The binder covers a largely hydrophobic, helical patch on an Hpt domain-containing protein from Alphaproteobacteria. Aliphatic and aromatic side chains make up much of this surface, alongside a few small or polar residues. The binder is a 124-residue nanobody (VHH), numbered sequentially along its chain rather than by an antibody scheme. None of these binders was made or assayed, so all structures and binding effects are predictions.

Target sequence: MTSESTWDESIVLDVAHLDGYTGGDTELAREVLKIFIDNAPSYLADLGDADCQSWRSSAHKLKGAARGIGAWRLARAAERAEFLGEPAANDDRRVAILKEMSARLEQLKERIQSF

Starting nanobody: QVQLVESGGSLVQPGGSLRLSCAASGRTSTILSAGWFRQAPGKEREFVAAIILLLGLTNYADSAKGRFTLSRDNTKNTVYLQMNSLKPDDTAVYYCAASKRLTNRLTEEQVAYWGQGTQVTVSS

Predicted starting complex, target first:
Amino acid sequence: MTSESTWDESIVLDVAHLDGYTGGDTELAREVLKIFIDNAPSYLADLGDADCQSWRSSAHKLKGAARGIGAWRLARAAERAEFLGEPAANDDRRVAILKEMSARLEQLKERIQSF
Amino acid sequence: QVQLVESGGSLVQPGGSLRLSCAASGRTSTILSAGWFRQAPGKEREFVAAIILLLGLTNYADSAKGRFTLSRDNTKNTVYLQMNSLKPDDTAVYYCAASKRLTNRLTEEQVAYWGQGTQVTVSS
């Protein structure tokens, strides 16, 4: 059984984590979040288009980016995608986790807009 | 301040692979992006690849796309350049670069710290 990270999945965006990285620079934090959101479609597209051999690494990239900004809810979904390993292209679990990640990304976008 | 130590440069045959490493030490908390430039004999130094460290977002020069992969390990303050399908035209001194700018489209003017360079030679 693969052990999940200790992140609090209910947290859409951990502002304290991001403040720690940016040294309290709110404008830098907004730039980081803007860059993440501008690239979000590419993250999901790359994962959705991944073959079984590239699935884990594509999920890992999204997990890393989400973790970096403190988006624990999205990061957990990406971690679960990564744990699928090398699922076949028609594996129903791919479709399910992609839908979940998309929903959590939309929640994150809404949270960032009010930031 | 920040010191960058490169390693991994070597002589390799065309079609071969190399992995370059660049470890950062010192006051690394201000470094937001990192990457690689290279300089062939008689040519100006040129951009190869850069990464926004927090987000893992990479950008590659056209000459590197599809053959080189830039990655990082933030816990070790290290970036890696995996170079595959090497060609004689890849022969150069490769310089690690670190920047205080939040960009993966790095220019020389935006580089705050340079490594000493590591020689990569591709010849039969």

In the starting model, CDR1 places Leu32 against the target's Leu28. CDR2 contributes Ile52, Leu54, Leu55 and Leu57, which together cover a stretch of the target from Tyr21 and Gly68, across Val32, Ile35 and Phe36, to Asn39 and Tyr43. CDR3 adds Leu102. Each round mutates the parent sequence, meaning the leading design at that point, and is compared with it.

The first round changes the binder's Leu102 to Ala, and predicted affinity decreases sharply. The leucine lies against the target's Glu31, Val32 and Ile35, whereas the alanine variant cannot be placed reliably on the target. A lone methyl group probably leaves too much of this surface uncovered.

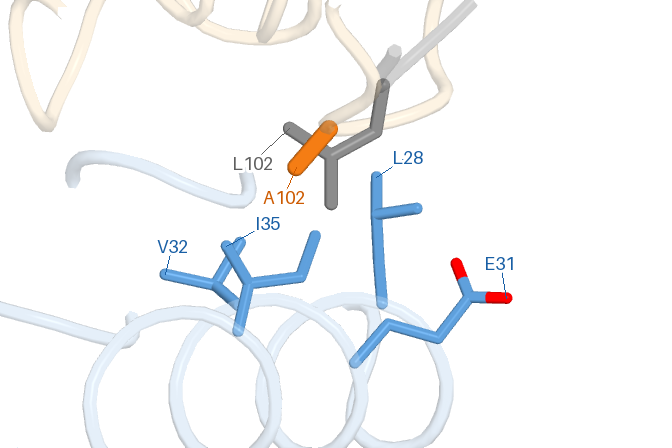
Leu102 to Ala, with the old side chain in gray, the new one in orange and the target's Leu28, Glu31, Val32 and Ile35 in blue. In every panel, a dashed line is a polar contact in that particular model; the text follows the consensus of the predictions, so the two can differ.

Leu54 to Asp, in CDR2, is predicted to be very harmful. Leu54 sits among the target's Tyr21, Val32 and Gly68, and with aspartate there the model finds no dependable binding mode. The likely cost is burying a charge in a nonpolar site with nothing to neutralize it.

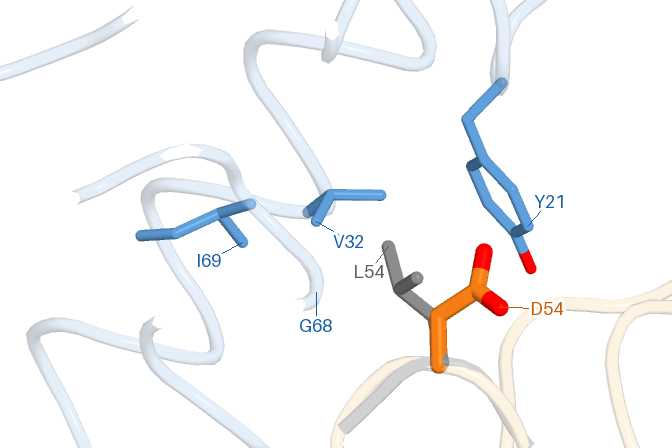
Leu54 to Asp, overlaid on the earlier design's pose, near the target's Tyr21, Val32, Gly68 and Ile69.

With Leu54 to Val, predicted affinity increases. Valine meets the same target residues, Tyr21, Val32 and Gly68, and keeps the site hydrophobic with a shorter side chain. The contacts alone do not explain the gain. This variant becomes the parent sequence.

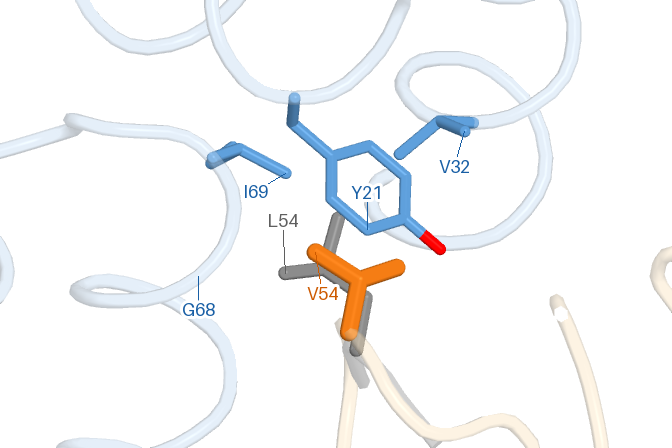
Leu54 to Val beside the target's Tyr21, Val32, Gly68 and Ile69.

The next round pairs Leu32 to Met with Leu55 to Ala, and the variant underperforms badly in silico. In the parent sequence, the binder's Leu32 touches the target's Tyr21 and Leu28, while Leu55 rests on Val32, Ile35 and Phe36. The double mutant has no trustworthy docked structure. Trimming Leu55 plausibly opens a gap in the middle of the interface, but the two mutations cannot be judged separately.

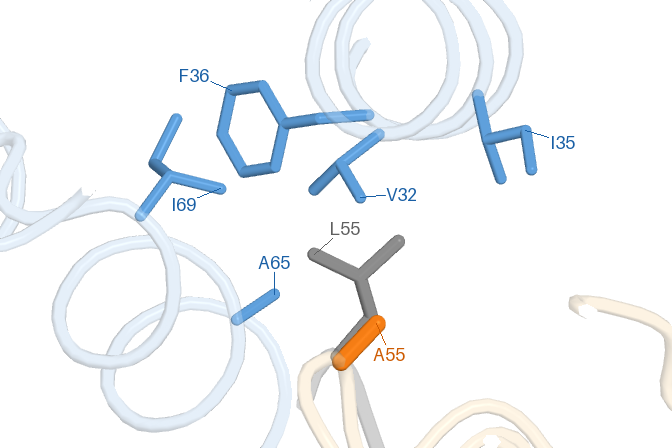
Leu55 to Ala, overlaid on the earlier design's pose, with the target's Val32, Ile35, Phe36, Ala65 and Ile69.

Thr30 to Ile and Leu32 to His, both in CDR1, together have a positive predicted effect. Position 30 makes no consistent contact with the target as either residue. At position 32, histidine keeps the leucine's contact with the target's Tyr21 and adds a hydrogen bond to it. Tyrosine offers both a ring and a hydroxyl, so a polar aromatic partner suits it, although this round alone cannot divide the credit. Both mutations are carried forward.

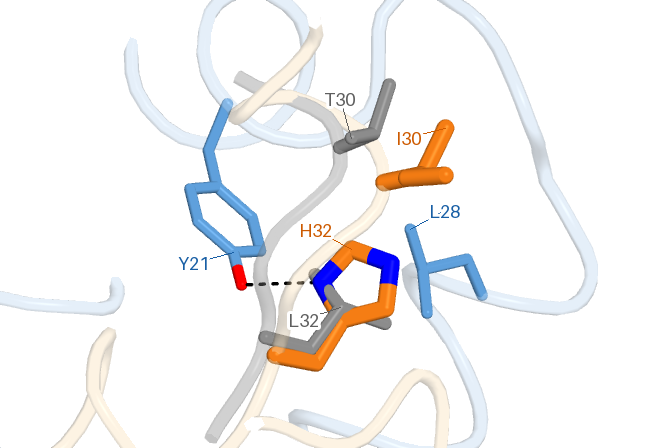
Leu32 to His and Thr30 to Ile, with the target's Tyr21 and Leu28.

For Leu102 to Met, the predicted effect is strongly negative. Methionine still covers the target's Glu31, Val32 and Ile35 and also reaches Leu28, so lost contacts do not account for the result. Its flexible, unbranched chain may fit less snugly than leucine and cost more to hold in place.

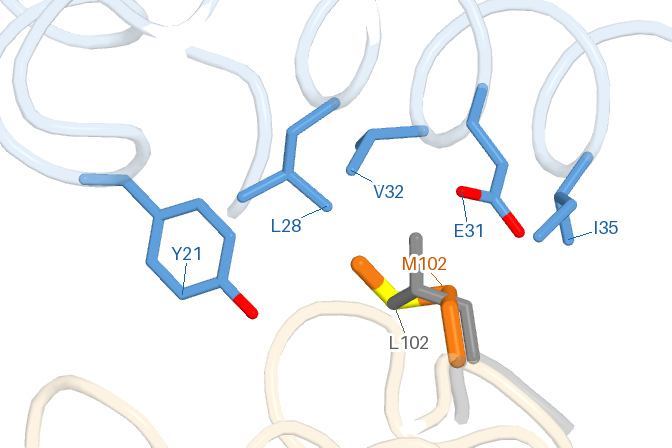
Leu102 to Met against the target's Tyr21, Leu28, Glu31, Val32 and Ile35.

The variant with Leu57 to Phe outperforms the parent sequence in silico. Leucine at this CDR2 position reaches only the target's Asn39 and Tyr43. Phenylalanine retains those and extends to Ile35, Phe36 and Ala65, suggesting that a broad ring fills space the leucine left open between aromatic target residues. Phe57 joins the parent sequence.

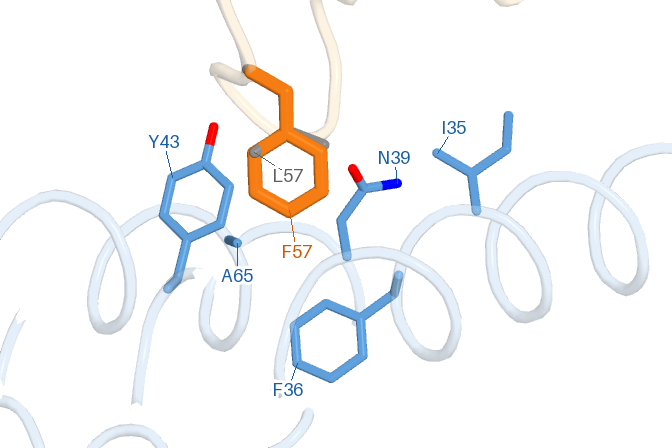
Leu57 to Phe among the target's Ile35, Phe36, Asn39, Tyr43 and Ala65.

Combining Leu55 to Met with Phe57 to Tyr lowers predicted affinity by a wide margin. Met55 gives up the target's Val32 and picks up Ile69, while staying on Ile35, Phe36 and Ala65. Tyr57 keeps the phenylalanine's contacts and adds a hydrogen bond to the backbone of the target's Phe36. The shift at position 55 or the cost of stripping water from the new hydroxyl could be responsible. Either way, the extra hydrogen bond does not rescue the pair.

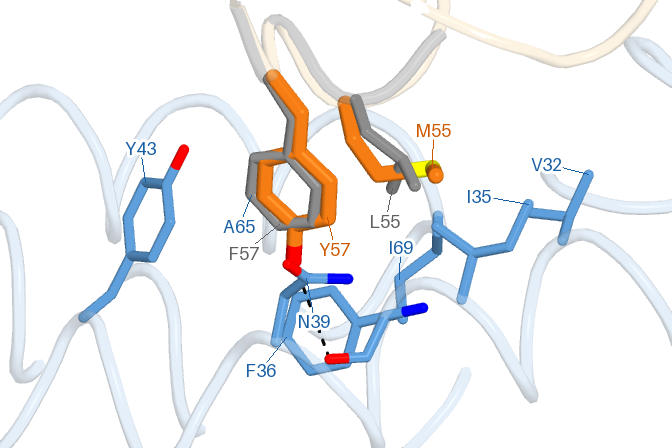
Phe57 to Tyr and Leu55 to Met, with the target's Val32, Ile35, Phe36, Asn39, Tyr43, Ala65 and Ile69.

Val54 to Leu, a return to the starting residue, is predicted to be essentially neutral. Leucine again touches the target's Tyr21, Val32 and Gly68, though the neighboring Leu55 slips away from Val32 and Ala65. Valine's earlier advantage therefore seems to depend on the surrounding sequence, and either residue serves here. The parent sequence keeps Val54.

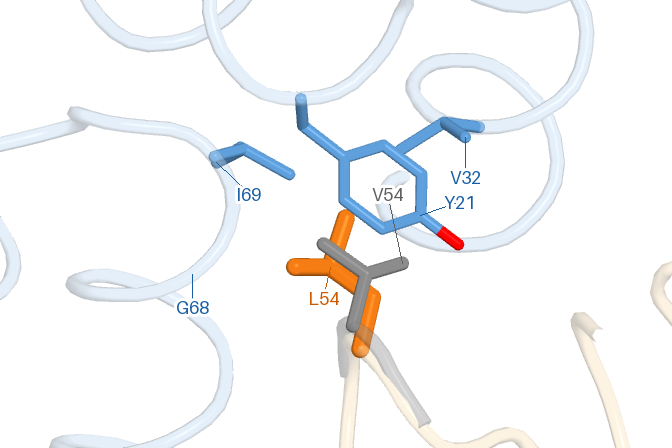
Val54 to Leu near the target's Tyr21, Val32, Gly68 and Ile69.

When the binder's His32 is changed back to Leu, predicted affinity decreases. Histidine lies against the target's Tyr21 and Leu28 and hydrogen-bonds to the tyrosine. Leucine only grazes them and cannot form that bond, and the binder's Leu55 also loses touch with Ala65. Because Ile30 stays in place, this round shows that the histidine contributes in its own right.

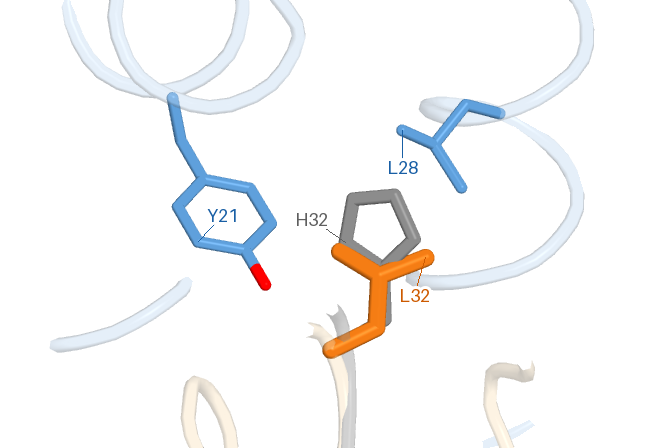
His32 to Leu next to the target's Tyr21 and Leu28.

Making Leu55 to Ala together with Leu102 to Gly has a large negative predicted effect. Between them, these leucines cover the target's Leu28, Glu31, Val32, Ile35, Phe36 and Ala65, and without them the complex cannot be modelled with any certainty. This fits a loss of buried hydrophobic surface, perhaps worsened by glycine loosening CDR3, but each mutation's share is unknown.

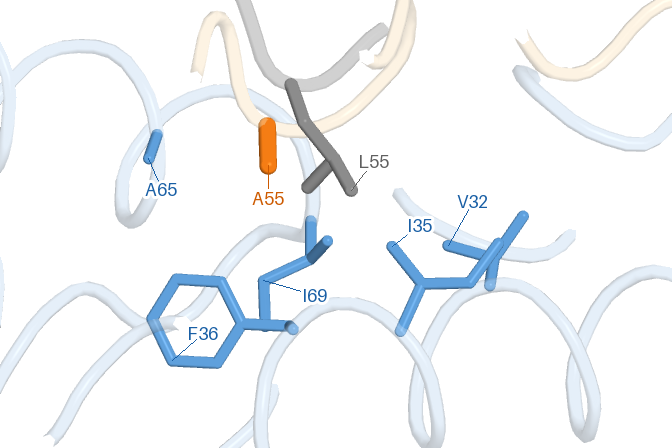
Leu55 to Ala with the target's Val32, Ile35, Phe36, Ala65 and Ile69.

Thr58 to Phe is predicted to do substantial harm. This CDR2 threonine only brushes the target's Tyr43, and phenylalanine finds no lasting partner on the target. Such a marginal contact does not explain so large a drop. The ring may instead disturb the nanobody's own structure next to Phe57.

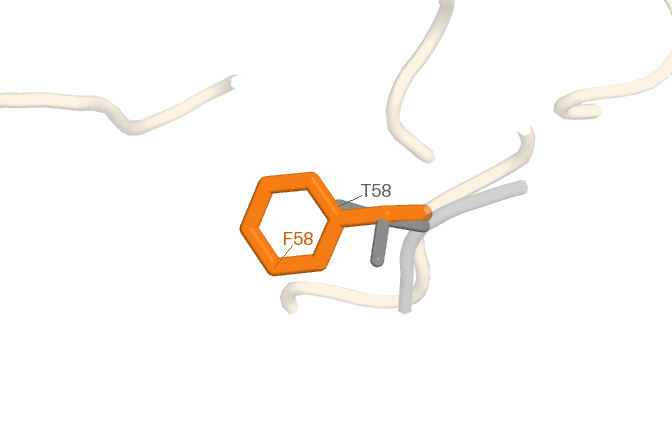
Thr58 to Phe, with no target residue near enough to be drawn.

A variant carrying Ile52 to Phe falls far short of the parent sequence in silico. Both side chains contact just Ile35 on the target, so the larger one gains no new partner. The contacts give no clear cause, though a rigid ring might crowd the adjacent binder loops.

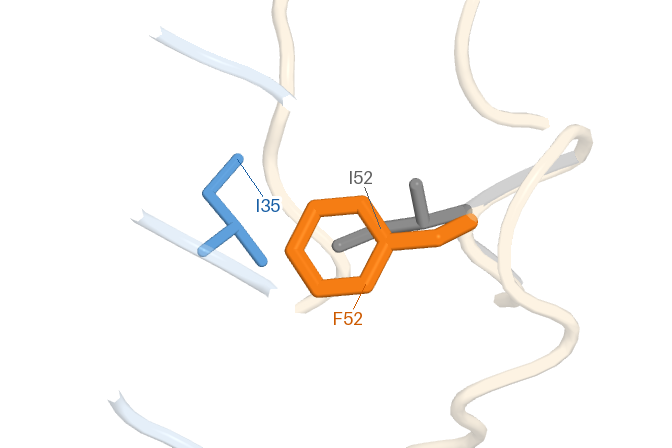
Ile52 to Phe beside the target's Ile35.

Predicted affinity drops steeply with Leu55 to Phe. The ring keeps the leucine's contacts with the target's Val32, Ile35, Phe36 and Ala65 and adds Ile69. Elsewhere, however, the binder's His32 no longer lies flush against Tyr21, and Val54 parts from the target's Val32. The extra bulk appears to push neighboring residues off the surface.

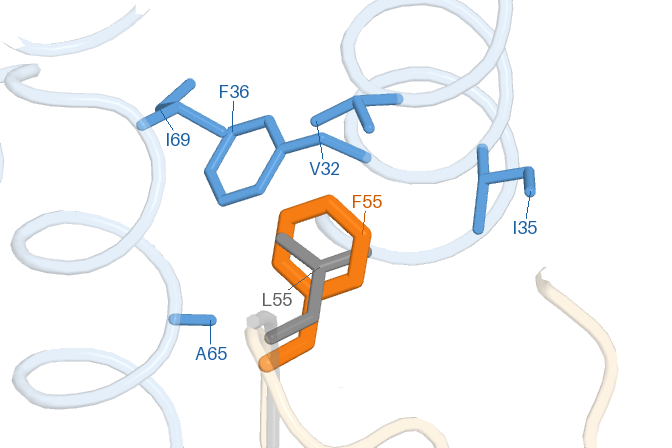
Leu55 to Phe among the target's Val32, Ile35, Phe36, Ala65 and Ile69.

Leu55 to Ile also gives a strongly negative predicted effect. Isoleucine holds on to the target's Ile35 and Ala65 but misses Val32 and Phe36, and the binder's His32 again loses its close fit against Tyr21. Isoleucine is the same size as leucine but branches nearer the backbone, which suggests that this site selects for shape as well as hydrophobicity.

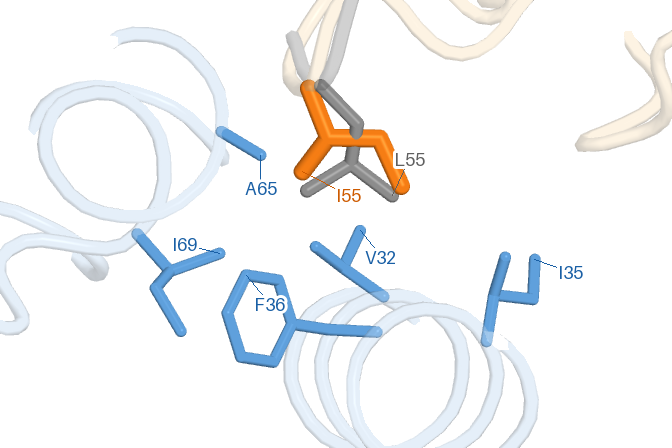
Leu55 to Ile with the target's Val32, Ile35, Phe36, Ala65 and Ile69.

Val54 to Leu combined with Leu102 to Phe underperforms heavily in silico. Phe102 gains the target's Tyr21 but leaves Ile35, Leu54 lacks the valine's contact with Val32, and the binder's Phe57 also comes away from Ile35. Since Val54 to Leu alone is about neutral, the ring at position 102 is the likelier cause, possibly by competing with Leu54 for room near Tyr21.

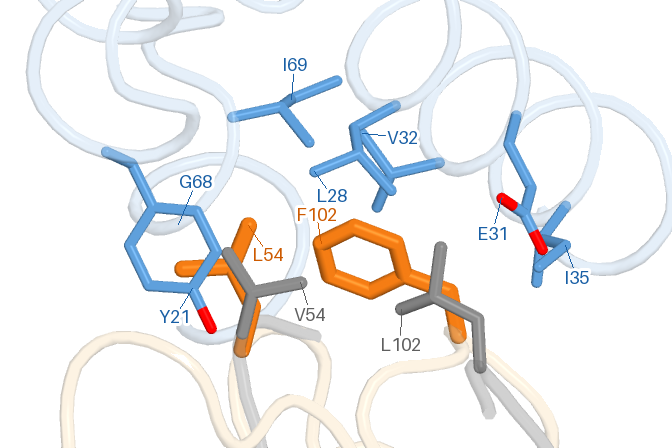
Leu102 to Phe and Val54 to Leu, with the target's Tyr21, Leu28, Glu31, Val32, Ile35, Gly68 and Ile69.

The best design overall carries Thr30 to Ile, Leu32 to His, Leu54 to Val and Leu57 to Phe. It far outperforms the starting nanobody in silico, and its interface is modelled with confidence.

Final nanobody: QVQLVESGGSLVQPGGSLRLSCAASGRTSIIHSAGWFRQAPGKEREFVAAIILVLGFTNYADSAKGRFTLSRDNTKNTVYLQMNSLKPDDTAVYYCAASKRLTNRLTEEQVAYWGQGTQVTVSS

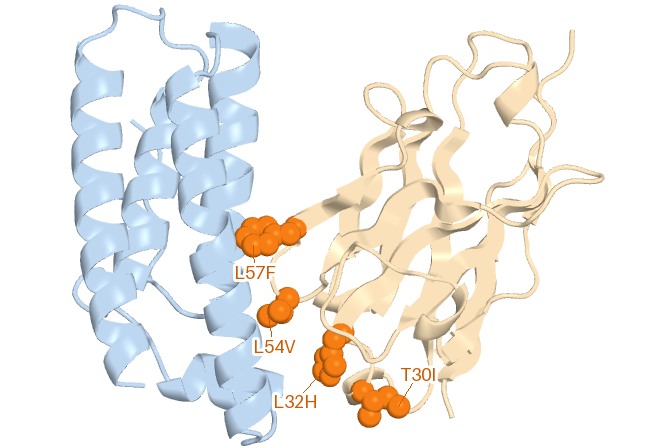
The whole final complex, with the target in pale blue, the binder in pale orange and the side chains that differ from the start as orange spheres.

For this target, the predictions favor a closely fitted hydrophobic core around its Val32, Ile35 and Phe36. The binder supplies this with leucines at positions 55 and 102, where every variant with a replacement fares much worse, supported by isoleucine at 52. Position 54 suits a nonpolar valine or leucine facing Tyr21 and Gly68. At one end of the patch, phenylalanine at 57 spans Phe36, Tyr43 and Ala65. At the other, histidine at 32 provides a hydrogen bond to Tyr21. Ile30 is retained without evidence of a benefit of its own.

The predictions argue against aspartate at 54, against shrinking or reshaping either core leucine, and against phenylalanine at 52, 55 or 58, and probably at 102. Added contacts appear to help only where the side chain has room and leaves its neighbors seated on the target.